The target is a TrmB N-terminal domain-containing transcription regulator from Pyrodictium: MRDLEERLRRLLGLSGYEARVYLAVLQGATRPREIAEEANVPPQRIYDVLRSLQRRGLVAQTGDGYQAVPPSRSLLVEAERLLAEASEKAEELRRLARELERRVAHAAREYVAVEEGVHRAVAAASAALEECGEKPWIMAYKAAEKAVELLPVLQPLLSLLAGRGARVIVYRGARVPEEALQQVGRLPGVEVRVSDAVLLDMMVACDTVVIGAPGRAGSVVAVVAVNQGFADALKRRIEAIWRDSEPPPGGPAKP

The starting design is an 83-residue minibinder: MSEFERIFKRILEALREIEDPDERIDALLAALSVLLEDGGDDELAREVARQLVEDFIRYQKTGEVPDFPGNPAVRRFKERLRR

Backbone model:
Amino acid sequence: MRDLEERLRRLLGLSGYEARVYLAVLQGATRPREIAEEANVPPQRIYDVLRSLQRRGLVAQTGDGYQAVPPSRSLLVEAERLLAEASEKAEELRRLARELERRVAHAAREYVAVEEGVHRAVAAASAALEECGEKPWIMAYKAAEKAVELLPVLQPLLSLLAGRGARVIVYRGARVPEEALQQVGRLPGVEVRVSDAVLLDMMVACDTVVIGAPGRAGSVVAVVAVNQGFADALKRRIEAIWRDSEPPPGGPAKP
Amino acid sequence: MSEFERIFKRILEALREIEDPDERIDALLAALSVLLEDGGDDELAREVARQLVEDFIRYQKTGEVPDFPGNPAVRRFKERLRR
Repeated sequence: MRDLEERLRRLLGLSGYEARVYLAVLQGATRPREIAEEANVPPQRIYDVLRSLQRRGLVAQTGDGYQAVPPSRSLLVEAERLLAEASEKAEELRRLARELERRVAHAAREYVAVEEGVHRAVAAASAALEECGEKPWIMAYKAAEKAVELLPVLQPLLSLLAGRGARVIVYRGARVPEEALQQVGRLPGVEVRVSDAVLLDMMVACDTVVIGAPGRAGSVVAVVAVNQGFADALKRRIEAIWRDSEPPPGGPAKP
Repeated sequence: MSEFERIFKRILEALREIEDPDERIDALLAALSVLLEDGGDDELAREVARQLVEDFIRYQKTGEVPDFPGNPAVRRFKERLRR
């Protein structure tokens, strides 16, 4: 019970009174006096707390009492609200980034940075791809073995690659189902090959190199290097590996 | 010169001694592969990897192994090694 109270406060922003009252209603208390007693809330506060919970969509008035809106519905509504709010902030940040770049930015043209976490690593790769009109070169080493597990997080990147195409070289020793390789090769403009020469997970998109490593327990880090000379050197090396690479097992996908 | 600085400089010098640019890139990728695969969750290994890439890029431009810079991340790394 105390764990549920703490989670309700953290995830929904409820006060201690609100969380306890909500739990009392979920446990079957219906009348305000009964609810106040069960929740250990002062009787003079109960109507304000219930009214607040009602405005949040967590309880509903039924006759002279209250009942909880099913948590599977009310908490889902709150989850969608949080996603919408986060999406709006993300869109505002994108607009602000473009405005700052146009108007005031005196920023590094070349740099090397670390992005920690799978979401940040994927965002860095996506940002690099959005700024590049060419097909990226991709080497897939150990990350290929985790691709199915990471698919929900990879969706933004996969969407960009489906619109752009890519040349992908997968490490031959990677334990990846043949069907998965064929499905990736069916994406528009995406070509998949295999080679023993792949040693590292990376993407080269225009002047940007994103070097990734999946850690234990699903952690990911990316080293992001923005440098035209470095990117060109890596492209030449990847192109050489591509020339000596082989079709995936089961052959390349046919249109 | 600290032990870390000595090791880091030797890695860069070894990469410089490889005359073939493609082999030099392969050696860099191999070093990064080992560093990131074994120490990927370690903040220190990540900063070493970042610095290795940055110094390799600088070496590629100049042909010289740089003096070990006063990079704040490298300095913090050195301080952690002393603990």

The binder's second and third helices lie against a largely nonpolar site. It comprises strands bearing Val112, Val114, Met202, Ile211 and Val221, a loop with Leu199 and Leu200, and a helix with Phe230, Leu234 and Arg237. Every residue named with a number above 100 is the target's; the others are the binder's. All structures and outcomes here are computed rather than measured.

## Positions 32 and 57

The variant changes leucine 32 to tryptophan and isoleucine 57 to asparagine. Leu32 rests against Leu200, and Ile57 against Asn227 and Phe230. The predicted interaction loses much strength against the starting design. The binder cannot be placed reliably; crowding at 32 or lost nonpolar contact at 57 could be responsible.

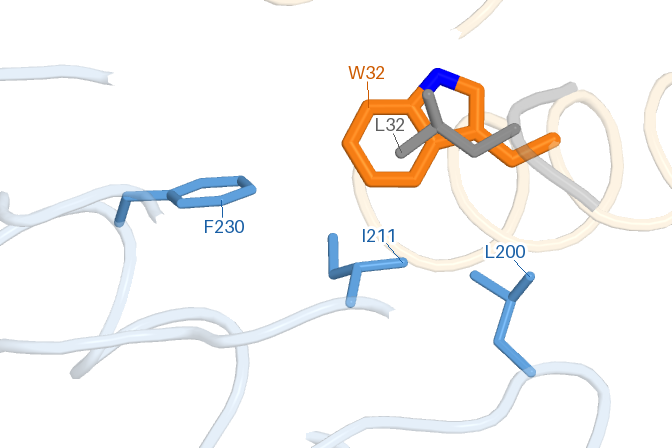
Leucine 32 to tryptophan near Leu200, Ile211 and Phe230, with the old side chain gray, the new one orange and target residues blue. Each close-up shows one of several predicted models, with close polar atoms joined by dashes; the text goes by what most predictions agree on, which may be fewer bonds.

## Positions 26 and 57

Aspartate 26 to glutamate, at a salt bridge with Arg237, accompanies isoleucine 57 to asparagine, beside Phe230. The variant shows reduced predicted binding, and its placement is uncertain. Glutamate keeps the charge, so suspicion falls on the polar asparagine, though neither mutation is isolated.

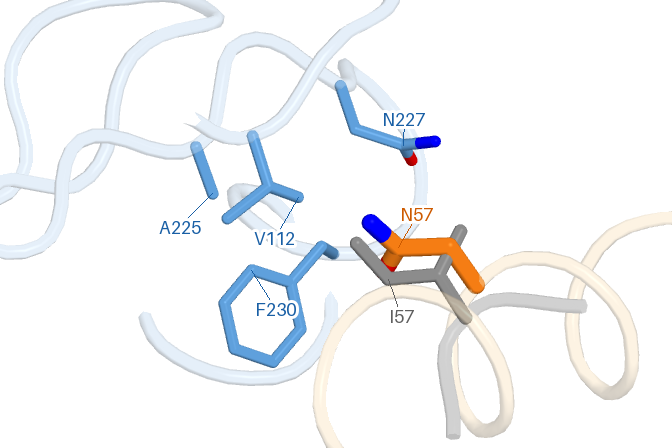
Isoleucine 57 to asparagine beside Val112, Asn227 and Phe230.

## Positions 29 and 57

Leucine 29, which contacts Met202 and Leu234, becomes lysine, and isoleucine 57, against Phe230, becomes valine. Predicted binding is greatly diminished. No dependable pose emerges. Burying a charge among nonpolar side chains is a likely cost, and the shorter valine may add to it.

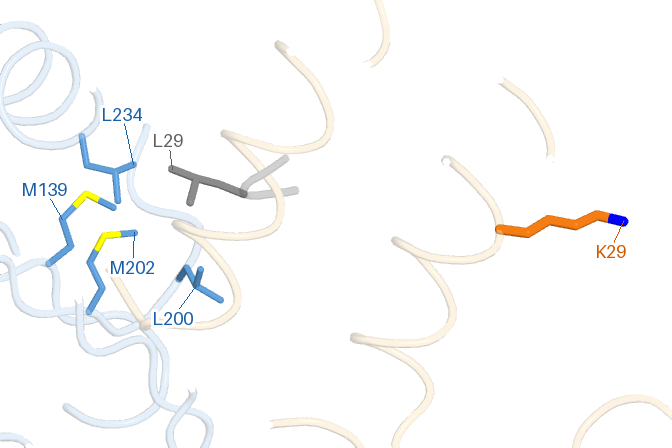
Leucine 29 to lysine, overlaid on the earlier pose, among Leu200, Met202 and Leu234.

## Position 61

Lysine 61 to glutamate alters a third-helix residue that forms a salt bridge with Glu110. The computed verdict is strongly favorable, and this variant becomes the running best. Glu61 hydrogen-bonds to Asn227, while Glu37 gains a backbone hydrogen bond with Lys142. These bonds may help, but they hardly explain so large a gain when Glu61 also sits near the like charge of Glu110.

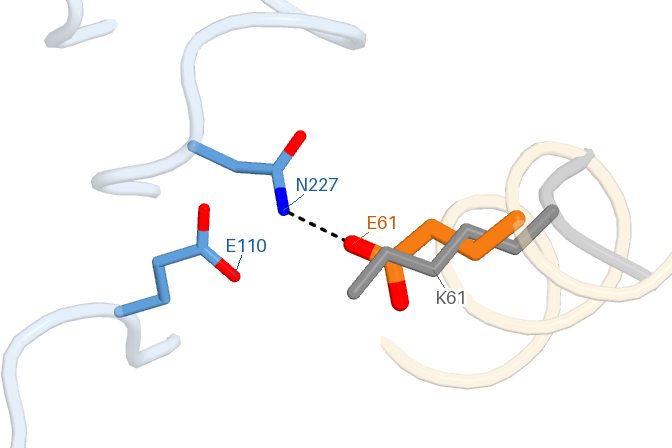
Lysine 61 to glutamate beside Glu110 and Asn227.

## Position 39

Glycine 39 to arginine falls at the end of the second helix, without steady target contact. The modelled interaction is far weaker than that of the running best. Arginine finds no partner, and the hydrogen bonds from Glu37 to Lys142 and Asp41 to Ser219 disappear. The turn may need glycine's backbone freedom.

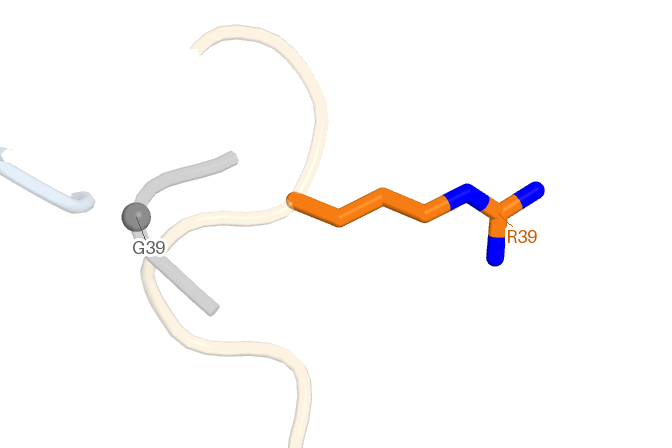
Glycine 39 to arginine, with the old binder overlaid on the new pose and no target residue close enough to draw.

## Position 32

Leucine 32, next to Leu200, becomes tyrosine. The variant shows sharply reduced predicted binding, with no trustworthy pose. Together with the tryptophan variant, this suggests that the space suits an aromatic ring poorly.

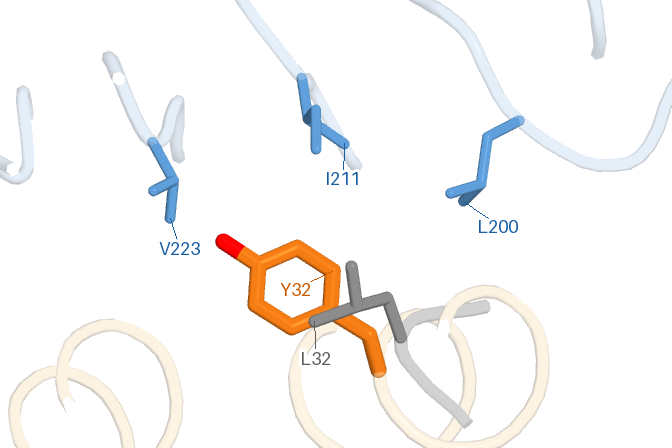
Leucine 32 to tyrosine near Leu200, Ile211 and Val223.

## Positions 39 and 57

Glycine 39 to alanine, clear of the target, joins isoleucine 57 to phenylalanine, against Asn227 and Phe230. Computed binding is greatly diminished, and the binder's position is unresolved. A strained turn or an oversized ring could each account for this.

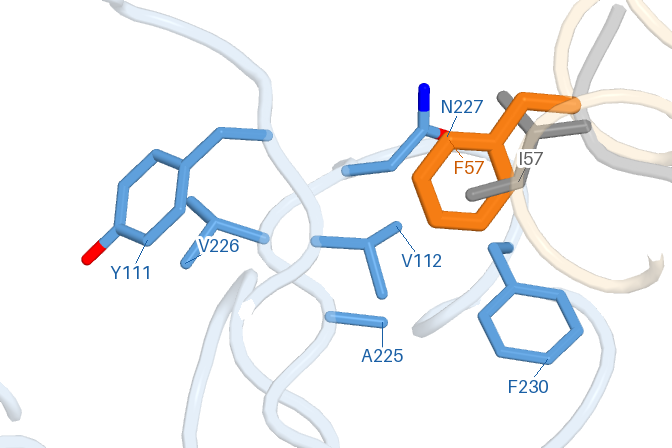
Isoleucine 57 to phenylalanine among Val112, Ala225, Asn227 and Phe230.

## Positions 26 and 36

Aspartate 26 to glutamate, opposite Arg237, is paired with leucine 36 to lysine, where leucine covers Ala213. The predicted verdict is strongly unfavorable. The pose is unreliable; a charge on the nonpolar strand surface is a plausible cause, though glutamate may contribute.

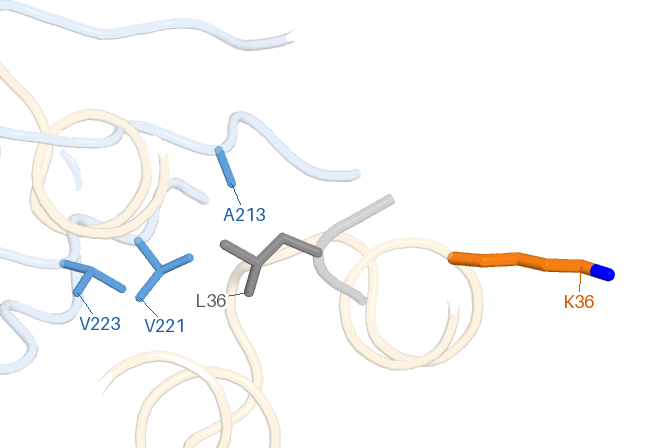
Leucine 36 to lysine, overlaid on the earlier pose, near Ala213, Val221 and Val223.

## Positions 32 and 40

Leucine 32, against Leu200, and glycine 40, a loop residue grazing Val221, both become methionine. The predicted interaction loses much strength against the running best. Met32 reaches Leu200 and Ile211, and Met40 meets Ala213 and Val221. However, the Glu37–Lys142 and Asp41–Ser219 hydrogen bonds are lost, so the added contact may come at the cost of the loop's shape.

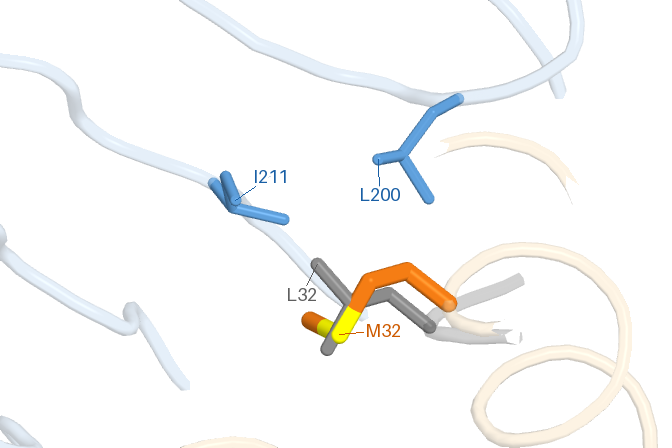
Leucine 32 to methionine beside Leu200 and Ile211.

## Position 50

Arginine 50, which lies across Val112 and Val114, becomes glycine. The variant shows reduced modelled binding. Glycine only skims those valines and Val223. It probably leaves them poorly covered, and may also loosen the helix.

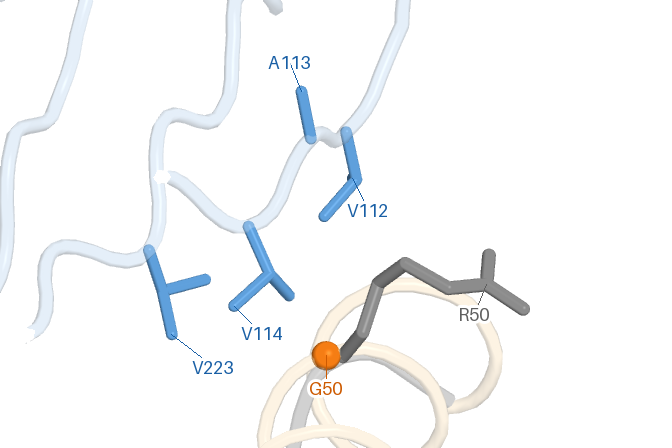
Arginine 50 to glycine over Val112, Val114 and Val223.

## Positions 22 and 60

Aspartate 22, against Arg237, and glutamine 60, against Phe230, both become asparagine. Predicted binding is greatly diminished. Asn22 has no steady partner, and Asn60 only brushes Gly229 and Phe230. Shortened reach at 60 or lost charge near Arg237 may be the cause.

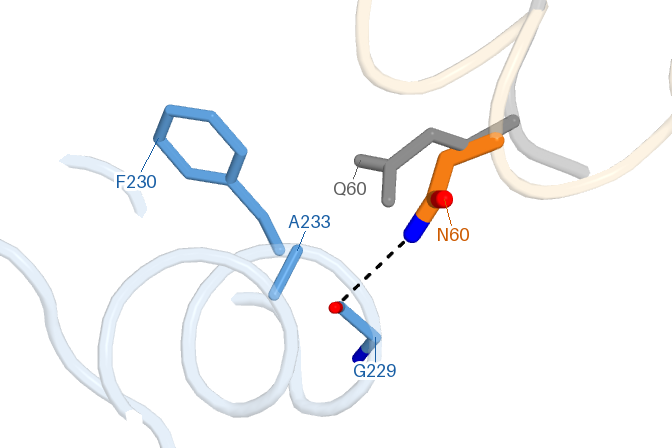
Glutamine 60 to asparagine near Gly229, Phe230 and Ala233.

## Positions 54 and 60

Glutamate 54 to glutamine, at Val112, comes with glutamine 60 to leucine, at Phe230. The computed verdict is favorable, and both mutations enter the running best. Each residue keeps its partner, while Leu29 takes over contact with Leu200 from Leu32. Leucine plausibly suits the aromatic ring, and a neutral amide the valine, but their contributions cannot be separated.

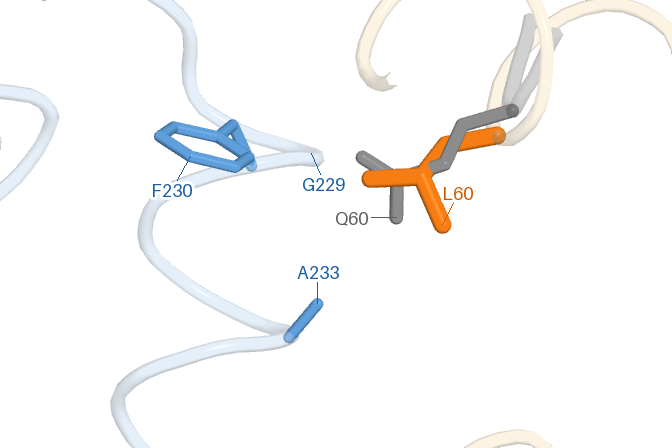
Glutamine 60 to leucine near Gly229, Phe230 and Ala233.

## Position 32 again

Leucine 32, now only lightly touching Ile211, becomes alanine. The predicted interaction is far weaker than that of the running best, and no reliable pose is found. Since smaller and larger replacements both fare poorly, leucine may fill a closely fitted space or support the binder's own fold.

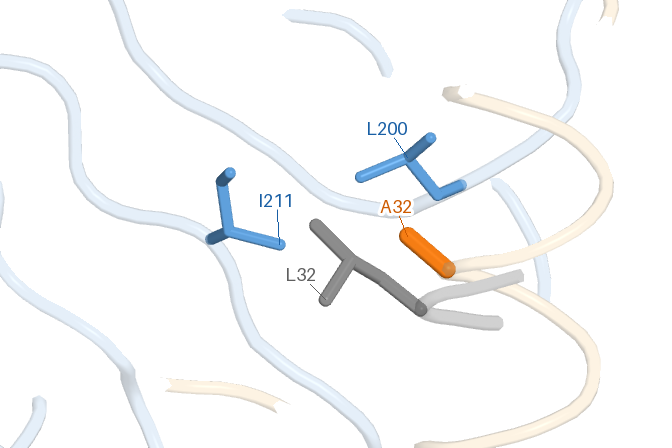
Leucine 32 to alanine beside Leu200 and Ile211.

## Positions 37 and 41

Glutamate 37 to lysine is combined with aspartate 41 to isoleucine. Glu37 forms a salt bridge with Lys142, and Asp41 hydrogen-bonds to Ser219 and the Ala217 backbone. The variant shows sharply reduced predicted binding. Lys37 has no steady contact and Ile41 leans on Gly215, which is probably poor compensation for those polar bonds.

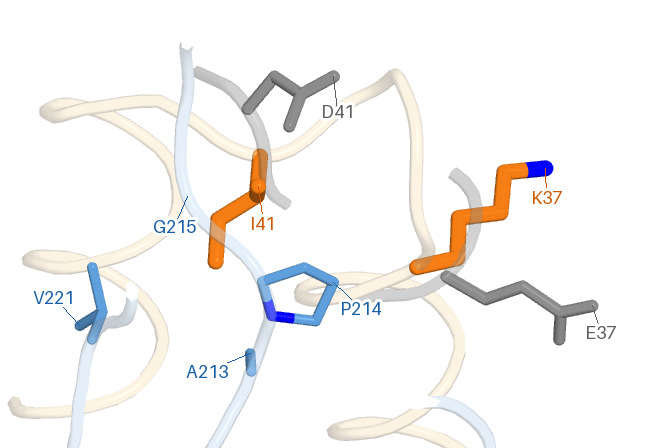
Aspartate 41 to isoleucine and glutamate 37 to lysine, with the old binder overlaid on the new pose, near Ala213, Gly215 and Val221.

## Position 40

Glycine 40, at the edge of Val221, becomes methionine, this time alone. Computed binding is greatly diminished. Met40 makes no lasting contact, and the Asp41–Ser219 hydrogen bond is again lost, supporting the inference that this loop needs glycine.

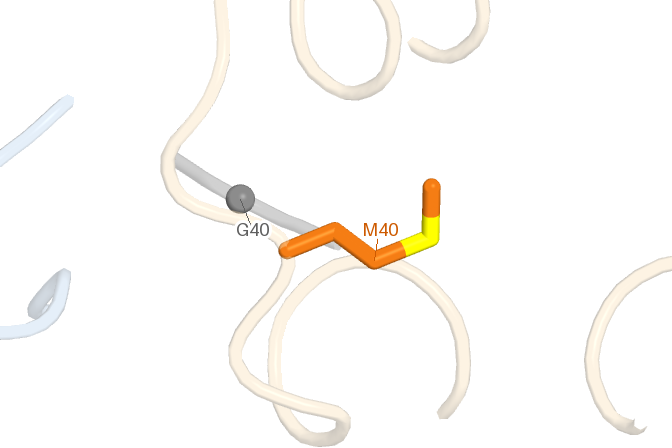
Glycine 40 to methionine, with the old binder overlaid on the new pose and no target residue close enough to draw.

## Positions 26 and 61

Aspartate 26, paired with Arg237, and glutamate 61, bonded to Asn227, both become serine. The predicted verdict is strongly unfavorable, with an uncertain pose. Serine is uncharged and short, so either interaction, or both, may be forfeited.

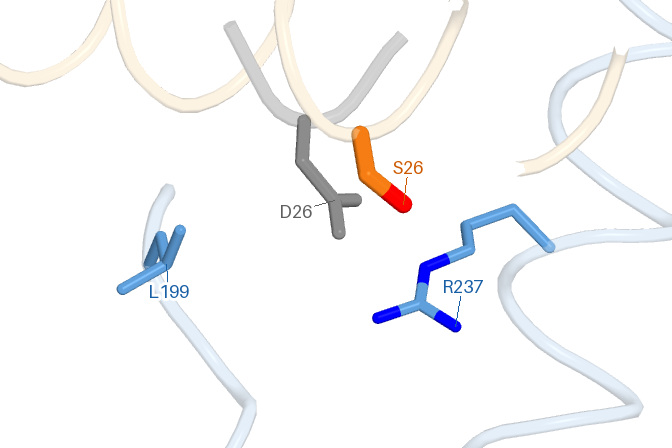
Aspartate 26 to serine near Leu199 and Arg237.

## Positions 22 and 50

Aspartate 22 to glutamate, beside Arg237, accompanies arginine 50 to glutamine, over Val112 and Val114. The modelled interaction roughly keeps the strength of the running best, and neither mutation is carried forward. Glu22 has no steady contact, while Gln50 covers both valines and hydrogen-bonds to the Val112 backbone. Given the glycine result, side-chain length seems more important than charge at 50.

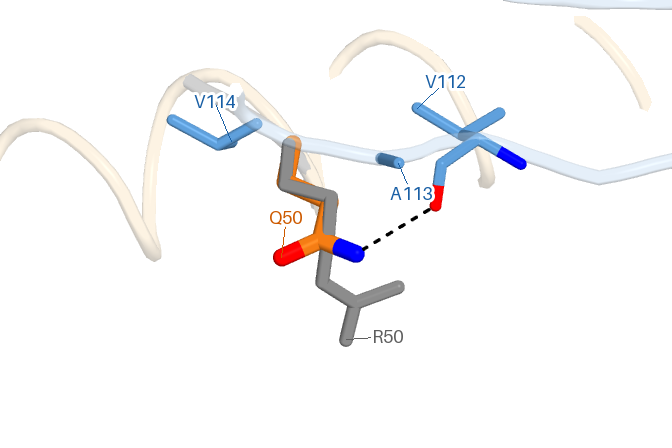
Arginine 50 to glutamine over Val112, Ala113 and Val114.

## Positions 33 and 38

Serine 33 to lysine joins aspartate 38 to asparagine. Ser33 touches Leu200 and hydrogen-bonds to the Leu199 backbone, while Asp38 grazes Arg216. The variant shows improved predicted binding, and both mutations are kept. Lys33 lies along both leucines and hydrogen-bonds to Tyr141, and Asn38 makes a backbone hydrogen bond with Arg216. Together these apparently outweigh the lost Glu37–Lys142 salt bridge and Asp41–Ser219 hydrogen bond.

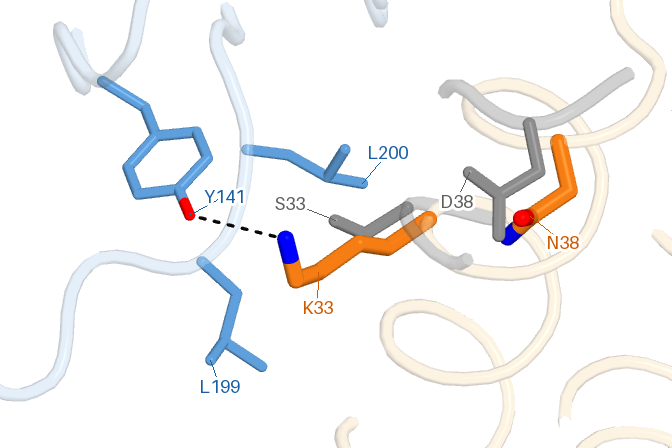
Serine 33 to lysine and aspartate 38 to asparagine, with Tyr141, Leu199 and Leu200.

## The resulting design

The best design overall carries Lys33, Asn38, Gln54, Leu60 and Glu61. It is predicted to bind far better than the start, with a confidently modelled interface: MSEFERIFKRILEALREIEDPDERIDALLAALKVLLENGGDDELAREVARQLVQDFIRYLETGEVPDFPGNPAVRRFKERLRR

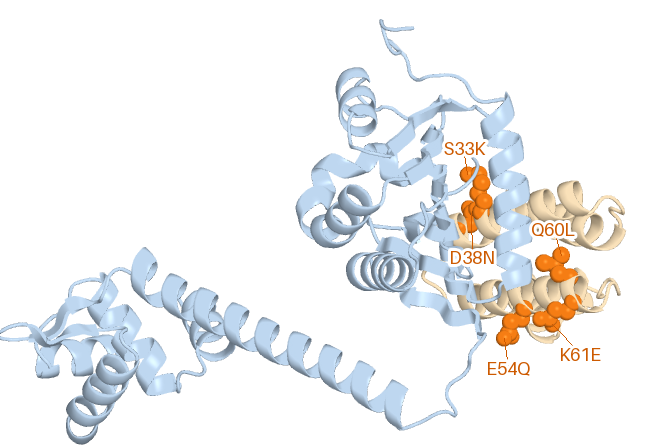
The whole complex, with the target pale blue, the binder pale orange and the side chains that differ from the start as orange spheres.

## What the target wants

The predictions favor a nonpolar center. Leu28, Val53, Phe56, Ile57 and Leu60 gather around Phe230, Leu29 meets Leu200, Met202 and Leu234, and Leu36 covers Ala213. Position 32 does best as leucine, and position 50 appears to need a side chain long enough to cover Val112 and Val114.

Around this center, the favored design pairs Asp26 with Arg237 and Arg46 with Glu116, and places neutral Gln54 on Val112. Lys33 reaches Tyr141, Asn38 bonds with Arg216, and Glu61 with Asn227. Only Glu61 has a predicted benefit shown in isolation.

The predictions argue against aromatic rings or alanine at 32, glycine at 50, and replacing the glycines at 39 and 40. Less directly, since these come only from paired mutations, they discourage lysine at 29 or 36 and substitutions for Asp26 or Ile57.